User: The target is a BolA family transcriptional regulator from Hyphomicrobiales.

Target sequence: MSLQSRIETKLTAAFSPERLVVVNESHLHAGHHPDIDGTGETHMRVRIVSSAFIGMSRIARHRAINEILKSEIDAGLHALAIEPAVPGETTRW

Starting nanobody, numbered sequentially along the chain: QLQLVESGGGLVQAGGSMRLSCAASRNIINYVVGWHRQAPGKQRELVAKIFGGDTNYADSVKGRFTISRDNTKNTVYLQMNSLKVEDTAVYYCAAASSDDPEAYWGQGTQVTVSS

A model of the two together, with the target as the first chain:
Amino acid sequence: MSLQSRIETKLTAAFSPERLVVVNESHLHAGHHPDIDGTGETHMRVRIVSSAFIGMSRIARHRAINEILKSEIDAGLHALAIEPAVPGETTRW
Amino acid sequence: QLQLVESGGGLVQAGGSMRLSCAASRNIINYVVGWHRQAPGKQRELVAKIFGGDTNYADSVKGRFTISRDNTKNTVYLQMNSLKVEDTAVYYCAAASSDDPEAYWGQGTQVTVSS
Repeated sequence: MSLQSRIETKLTAAFSPERLVVVNESHLHAGHHPDIDGTGETHMRVRIVSSAFIGMSRIARHRAINEILKSEIDAGLHALAIEPAVPGETTRW
Repeated sequence: QLQLVESGGGLVQAGGSMRLSCAASRNIINYVVGWHRQAPGKQRELVAKIFGGDTNYADSVKGRFTISRDNTKNTVYLQMNSLKVEDTAVYYCAAASSDDPEAYWGQGTQVTVSS
């Protein structure tokens, strides 16, 4: 199972998001490090809208997502960008 | 592999109570376990979740629903009180853990609240 798919299935089970977009951005980082050629799953972006975040600060939302994704982060991510929102909140995406 | 089996759903009159069970095939103490529901024509929503001693609820069910866990039985419960017609849905149990690359879902149990 791909890292993207693992992230999608775990966040769906934890938050039942109204919208979930997981983007592999590794291709944008080819050549930043000798070991990154842009073809793996090293840089991931999570865009998530869920009513489960209502009443939570942005810091708390990030912590909850990072907690559930610990094994995915430990699997070799250089970066994980998280864009968490409640329904109806303005998003940049 | 972790298997989740929901039970306890059925038909209930508005104002009534019902308890759902989510039985796990092994220990789930390190899992975030949630109850989700999907009404006809609507998106699935998280109703309640439990991890350790921490519980969270959707605003629509606060004060009426209680999630709990019995670790000796590997079972998570959803006690539903003061049921309303809008609580009618298929209810699903789901589990995820920081240490498990997979997430798990039960097959669902129907709850129908009649007026």

Advisor: All the structures and binding changes discussed here are computed by a model, not measured.

User: The first round is A103H, in the binder's CDR3, where Ala103 rests against the target's Thr9 and Lys10. Is binding diminished in this variant?

Advisor: Yes, predicted binding is greatly diminished. The model finds no reliable binding arrangement, so there are no new contacts to read. A histidine ring may be too large to lie so close to the target helix.

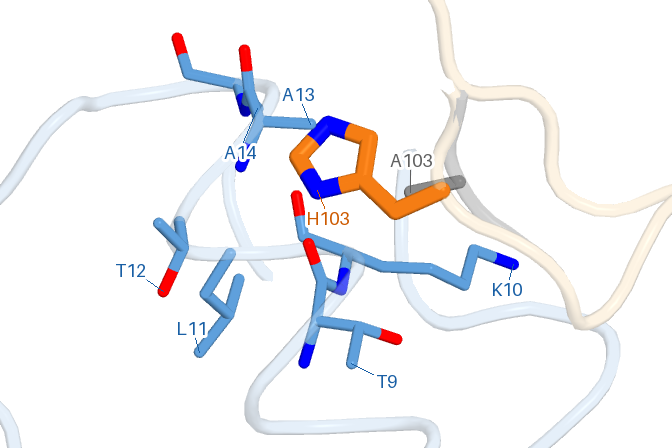
A103H is overlaid on the earlier pose near target Thr9, Lys10 and Ala13, with the old side chain gray, the new one orange and target residues blue. Here and below, any dashes link polar atoms that lie close in one sampled model; the text goes by what most predictions agree on, which may be fewer bonds.

User: The backbone of CDR3's Ser97 hydrogen-bonds to target Lys10. True or false: compared with the starting design, S97D changes binding very little.

Advisor: False; modelled binding deteriorates sharply, and the nanobody's placement becomes uncertain. One possible cause is the cost of putting a charged group near the target's nonpolar Ile68.

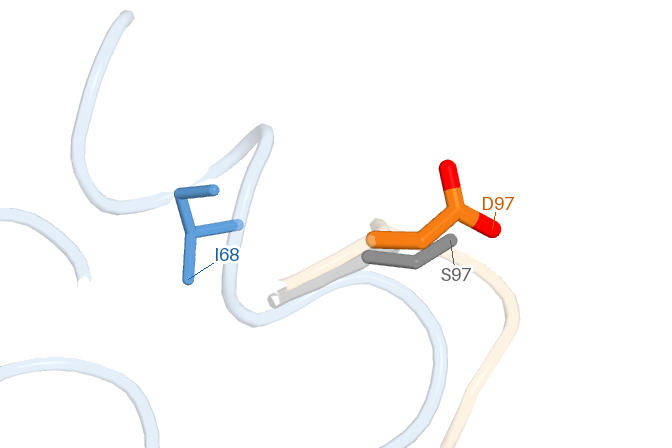
S97D is shown beside target Ile68.

User: Next along the loop, Ser98 lies against target Lys70 and hydrogen-bonds through its backbone to target Ser71. Up, down, or flat: binding after S98D?

Advisor: Far down in the prediction, with no dependable complex. Nearby target lysines might seem to invite an acid, but this spot may need something as small and neutral as serine.

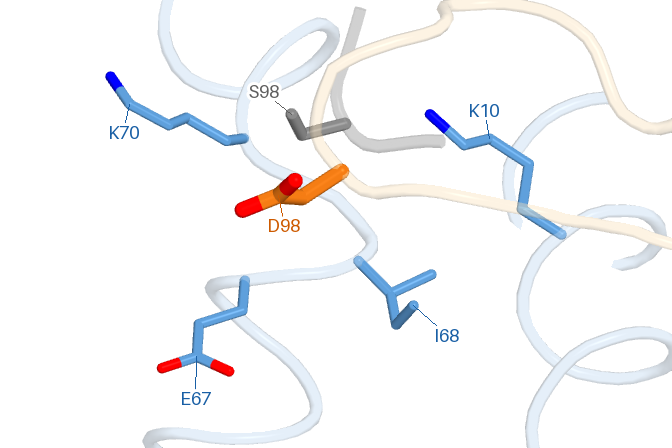
S98D is shown among target Lys10, Glu67, Ile68 and Lys70.

User: Does pairing S98I with A103H leave binding unchanged? These replace the serine at target Lys70 and Ser71 and the alanine at target Thr9 and Lys10.

Advisor: No, computed binding drops steeply, and the binder cannot be placed with confidence. A103H is already damaging alone, so this round says little about isoleucine. The starting nanobody remains the best design so far.

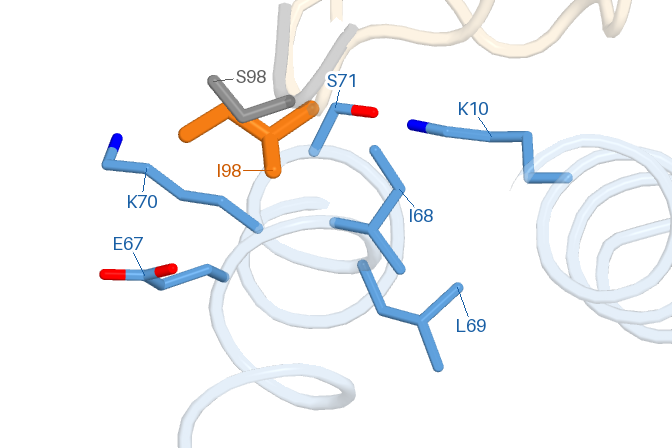
S98I is superimposed on the earlier pose near target Glu67, Lys70 and Ser71.

User: In CDR1, Val32 touches target Ile68. Is binding diminished in the V32L variant?

Advisor: No; it is predicted to be greatly enhanced. Leu32 now meets target Ala14. Elsewhere, framework His36 gains packing against target Ala13, and CDR2's Phe51 against target Glu67. Leucine's extra reach probably fills a nonpolar gap and helps the surrounding surface settle. V32L is carried forward into the best design so far.

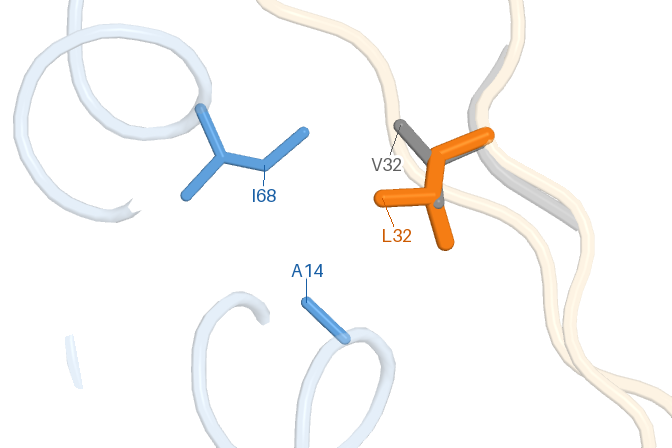
V32L is shown with target Ala14 and Ile68.

User: S98L replaces the binder serine next to target Lys70 and Ser71. True or false: compared with the V32L design, it changes binding very little.

Advisor: False; expected binding deteriorates badly. Leu98 keeps the backbone hydrogen bonding to Ser71 and touches the target's Glu67 and Ile68 as well as Lys70. These contacts do not explain the loss, but they show that touching more of the target need not help.

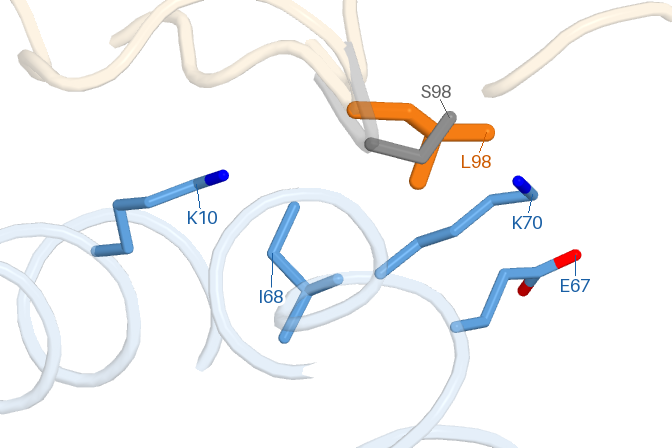
S98L is shown near target Glu67, Ile68 and Lys70.

User: Binder Leu32 contacts target Ala14, and binder Ser97 bonds through its backbone to target Lys10. Up, down, or flat: binding after L32W with S97T?

Advisor: Down, by a large predicted margin. Thr97 keeps the backbone bond, but Trp32 lies on target Glu67 and Ile68 instead of Ala14, and binder His36 loses its packing with target Ala13. Tryptophan may be too bulky for the fit leucine allows, although either substitution could be responsible.

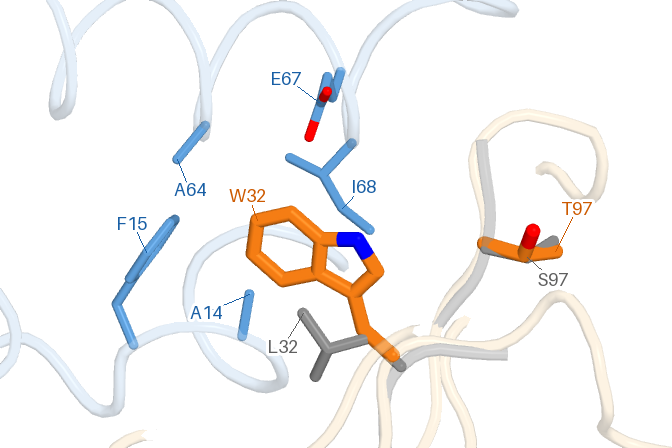
L32W and S97T are shown with target Ala14, Phe15, Glu67 and Ile68.

User: Ala94, at the base of CDR3, sits against target Ala13. Does A94L leave binding unchanged?

Advisor: No, modelled binding falls heavily, and no convincing complex emerges. Two alanines in contact suggest closely spaced backbones, which leucine could push apart.

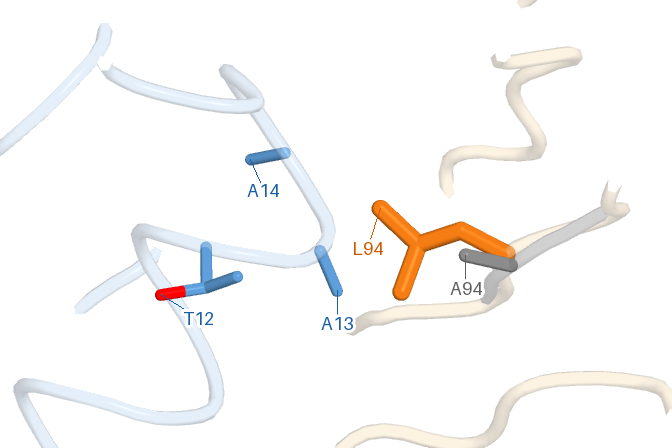
A94L is overlaid on the earlier pose beside target Thr12, Ala13 and Ala14.

User: In CDR3, Asp100's backbone hydrogen-bonds to target Lys10, and Ala103 touches target Thr9 and Lys10. Is binding diminished with D100A and A103E together?

Advisor: Yes, severely so in the prediction, which leaves the binding geometry unresolved. Glutamate may crowd position 103, as histidine seems to, but removing Asp100's charge could also matter.

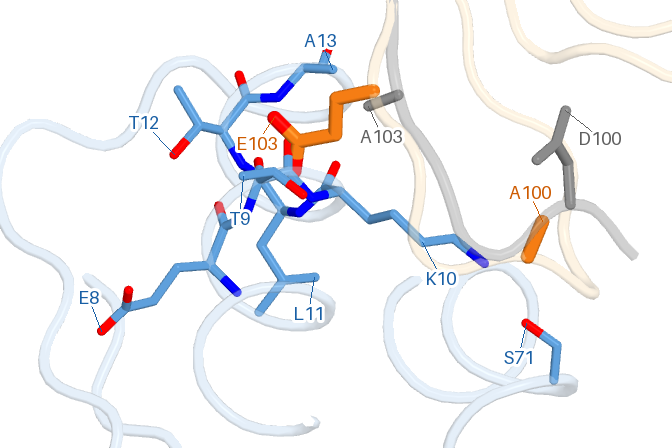
D100A and A103E are laid over the earlier pose near target Thr9, Lys10 and Ser71.

User: S97L replaces the binder serine whose backbone bonds to target Lys10. True or false: compared with the best design so far, it changes binding very little.

Advisor: False; computed binding deteriorates. Leu97 retains that bond, and the backbone of binder Ser98 now bonds to Lys10 too, so the contacts offer no clear cause. The loop may simply hold its shape better with serine.

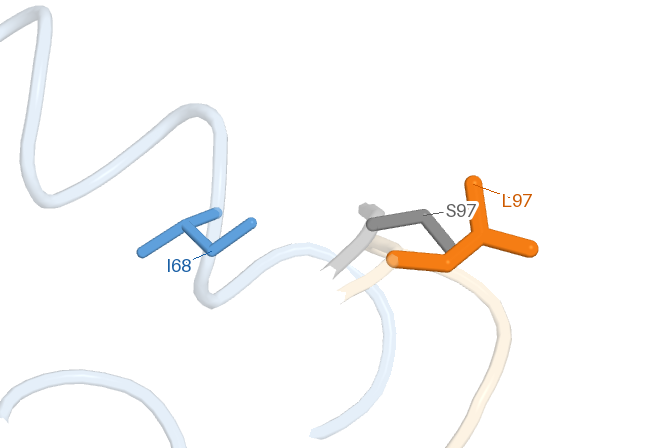
S97L is shown next to target Ile68.

User: Back at binder Ala103, against target Thr9 and Lys10, is binding up, down, or flat after A103Y?

Advisor: Far down, according to the model, with no trustworthy placement. Histidine and tyrosine each hurt on their own here, which suggests a space suited to a methyl group and too tight for a ring.

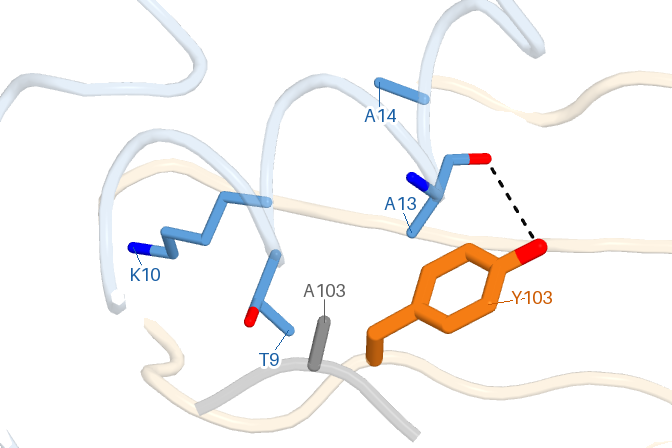
A103Y is shown with target Thr9, Lys10, Ala13 and Ala14.

User: Does A94V, where the binder's alanine meets target Ala13, leave binding unchanged?

Advisor: No, predicted binding goes down sharply, and the interface cannot be reliably defined. Even valine's modest extra bulk appears to be too much.

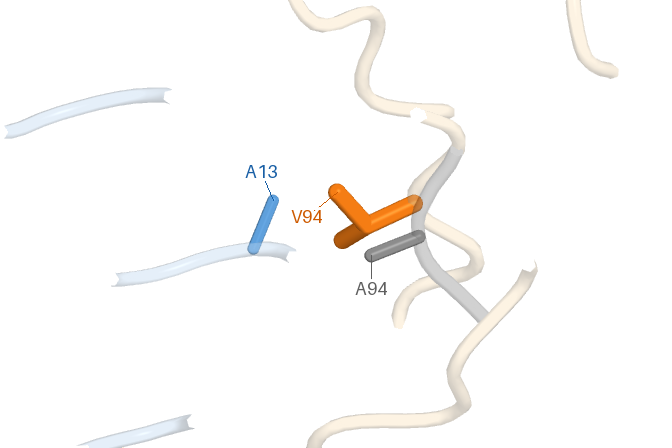
A94V is shown facing target Ala13.

User: A94I replaces that same alanine opposite target Ala13. Is binding diminished?

Advisor: Yes, it is expected to be much diminished, again without a settled arrangement. Leucine, valine and isoleucine all keep the site nonpolar, so size and branching are the likely problem. The V32L design is still the best so far.

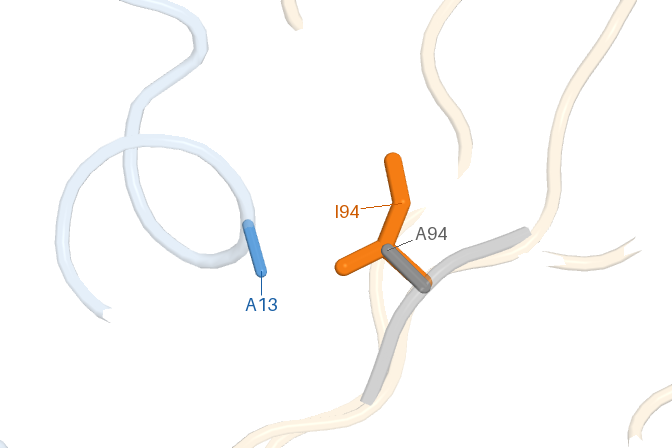
A94I is superimposed on the earlier pose beside target Ala13.

User: CDR2's Phe51 leans on target Glu67, while CDR3's Asp99 only grazes target Ser71. True or false: F51H with D99S changes binding very little.

Advisor: False; predicted binding improves. His51 still lies against Glu67, and Ser99 still just brushes Ser71, while binder Leu32 adds contact with target Ile68. A polar ring may suit the acidic glutamate better, and losing Asp99's charge may ease the loop's fit, but neither effect is isolated. Both substitutions join the best design so far.

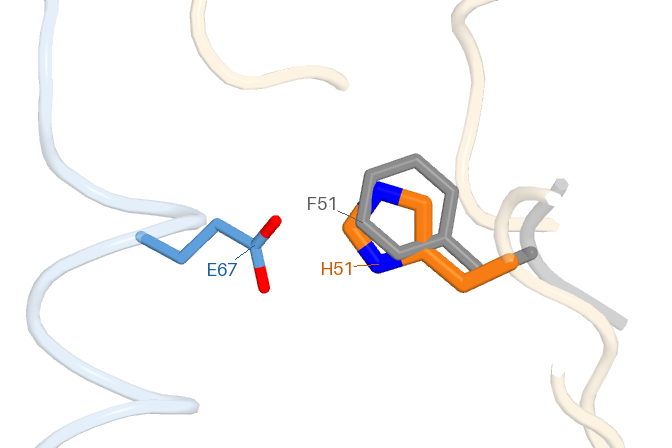
F51H is shown beside target Glu67.

User: In that design, binder Ser97 keeps its backbone bond to target Lys10. Up, down, or flat: binding after S97M?

Advisor: Down, in the model. Met97 preserves the bond, and binder Ser98 gains a backbone bond to Lys10 and contact with target Ile68. As with leucine, the added contacts leave the decline unexplained, though it fits a preference for a small residue.

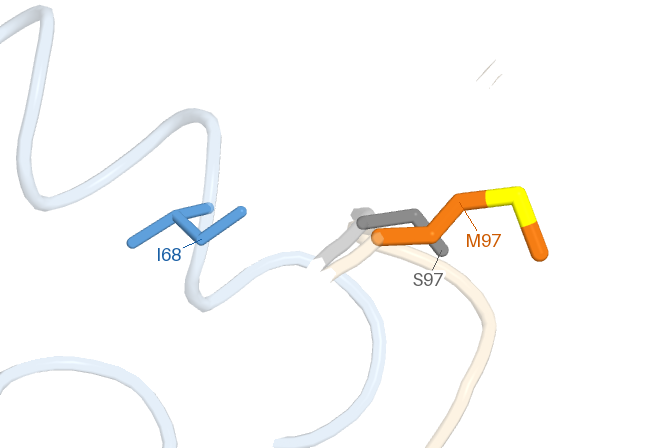
S97M is shown near target Ile68.

User: In CDR3, Pro101 rests on target Arg6 and Ala103 on target Lys10. Does P101F with A103E leave binding unchanged?

Advisor: No, computed binding goes far down, and the model has no firm placement for the binder. Losing proline's rigidity could loosen the loop, and glutamate could crowd the target helix. This round cannot separate the two.

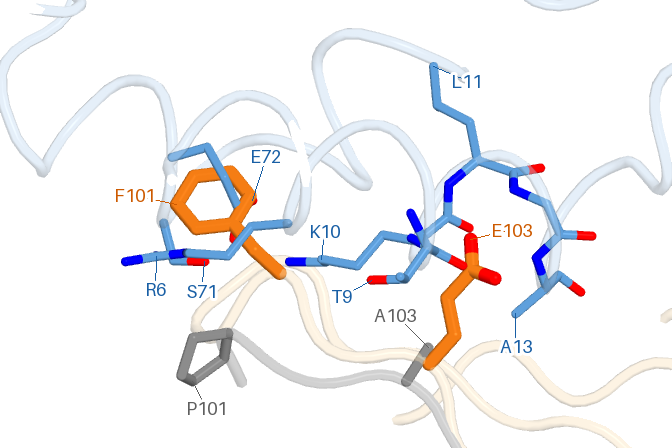
P101F and A103E are overlaid on the earlier pose near target Arg6, Thr9 and Lys10.

User: Which design is best overall?

Advisor: The one carrying V32L, F51H and D99S. It is predicted to bind far better than the starting nanobody, and its interface is modelled with confidence.

Final sequence: QLQLVESGGGLVQAGGSMRLSCAASRNIINYLVGWHRQAPGKQRELVAKIHGGDTNYADSVKGRFTISRDNTKNTVYLQMNSLKVEDTAVYYCAAASSSDPEAYWGQGTQVTVSS

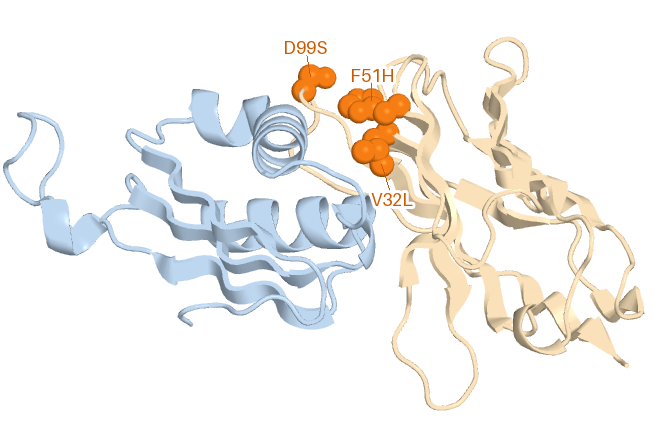
The whole final complex is shown with the target pale blue, the binder pale orange and the side chains that differ from the start as orange spheres.

User: What does this target want from a binder?

Advisor: The predictions favor a close fit against its helices, with a medium-sized nonpolar side chain at binder position 32. Leucine there spans target Ala14 and Ile68 and gives the only gain traceable to a single substitution. His51, against target Glu67, and Ser99 are favored as a pair.

In CDR3, the predictions favor small residues: Ala94 against target Ala13, Ala103 against target Lys10, and Ser97 and Ser98, whose backbones bond to target Lys10 and Ser71 respectively. The loop also sets Ala96 on target Ile68, Pro101 on target Arg6 and Asp100's backbone on Lys10, though none of these is varied alone.

The framework supplies the rest, with its preferences untested. His36 hydrogen-bonds to target Ala13 and Ser16, Gln43 bonds to the backbone of target Glu18, Leu46 meets target Phe15, and Trp105 covers target Thr12 and Ala13.

The predictions argue against larger side chains at binder positions 94 and 103, and against aspartate or long nonpolar residues at 97 and 98. Tryptophan at 32 is suspect, though seen only alongside another substitution. Extra bulk appears to help where there is a gap to fill, while CDR3 fares best when its small residues stay small.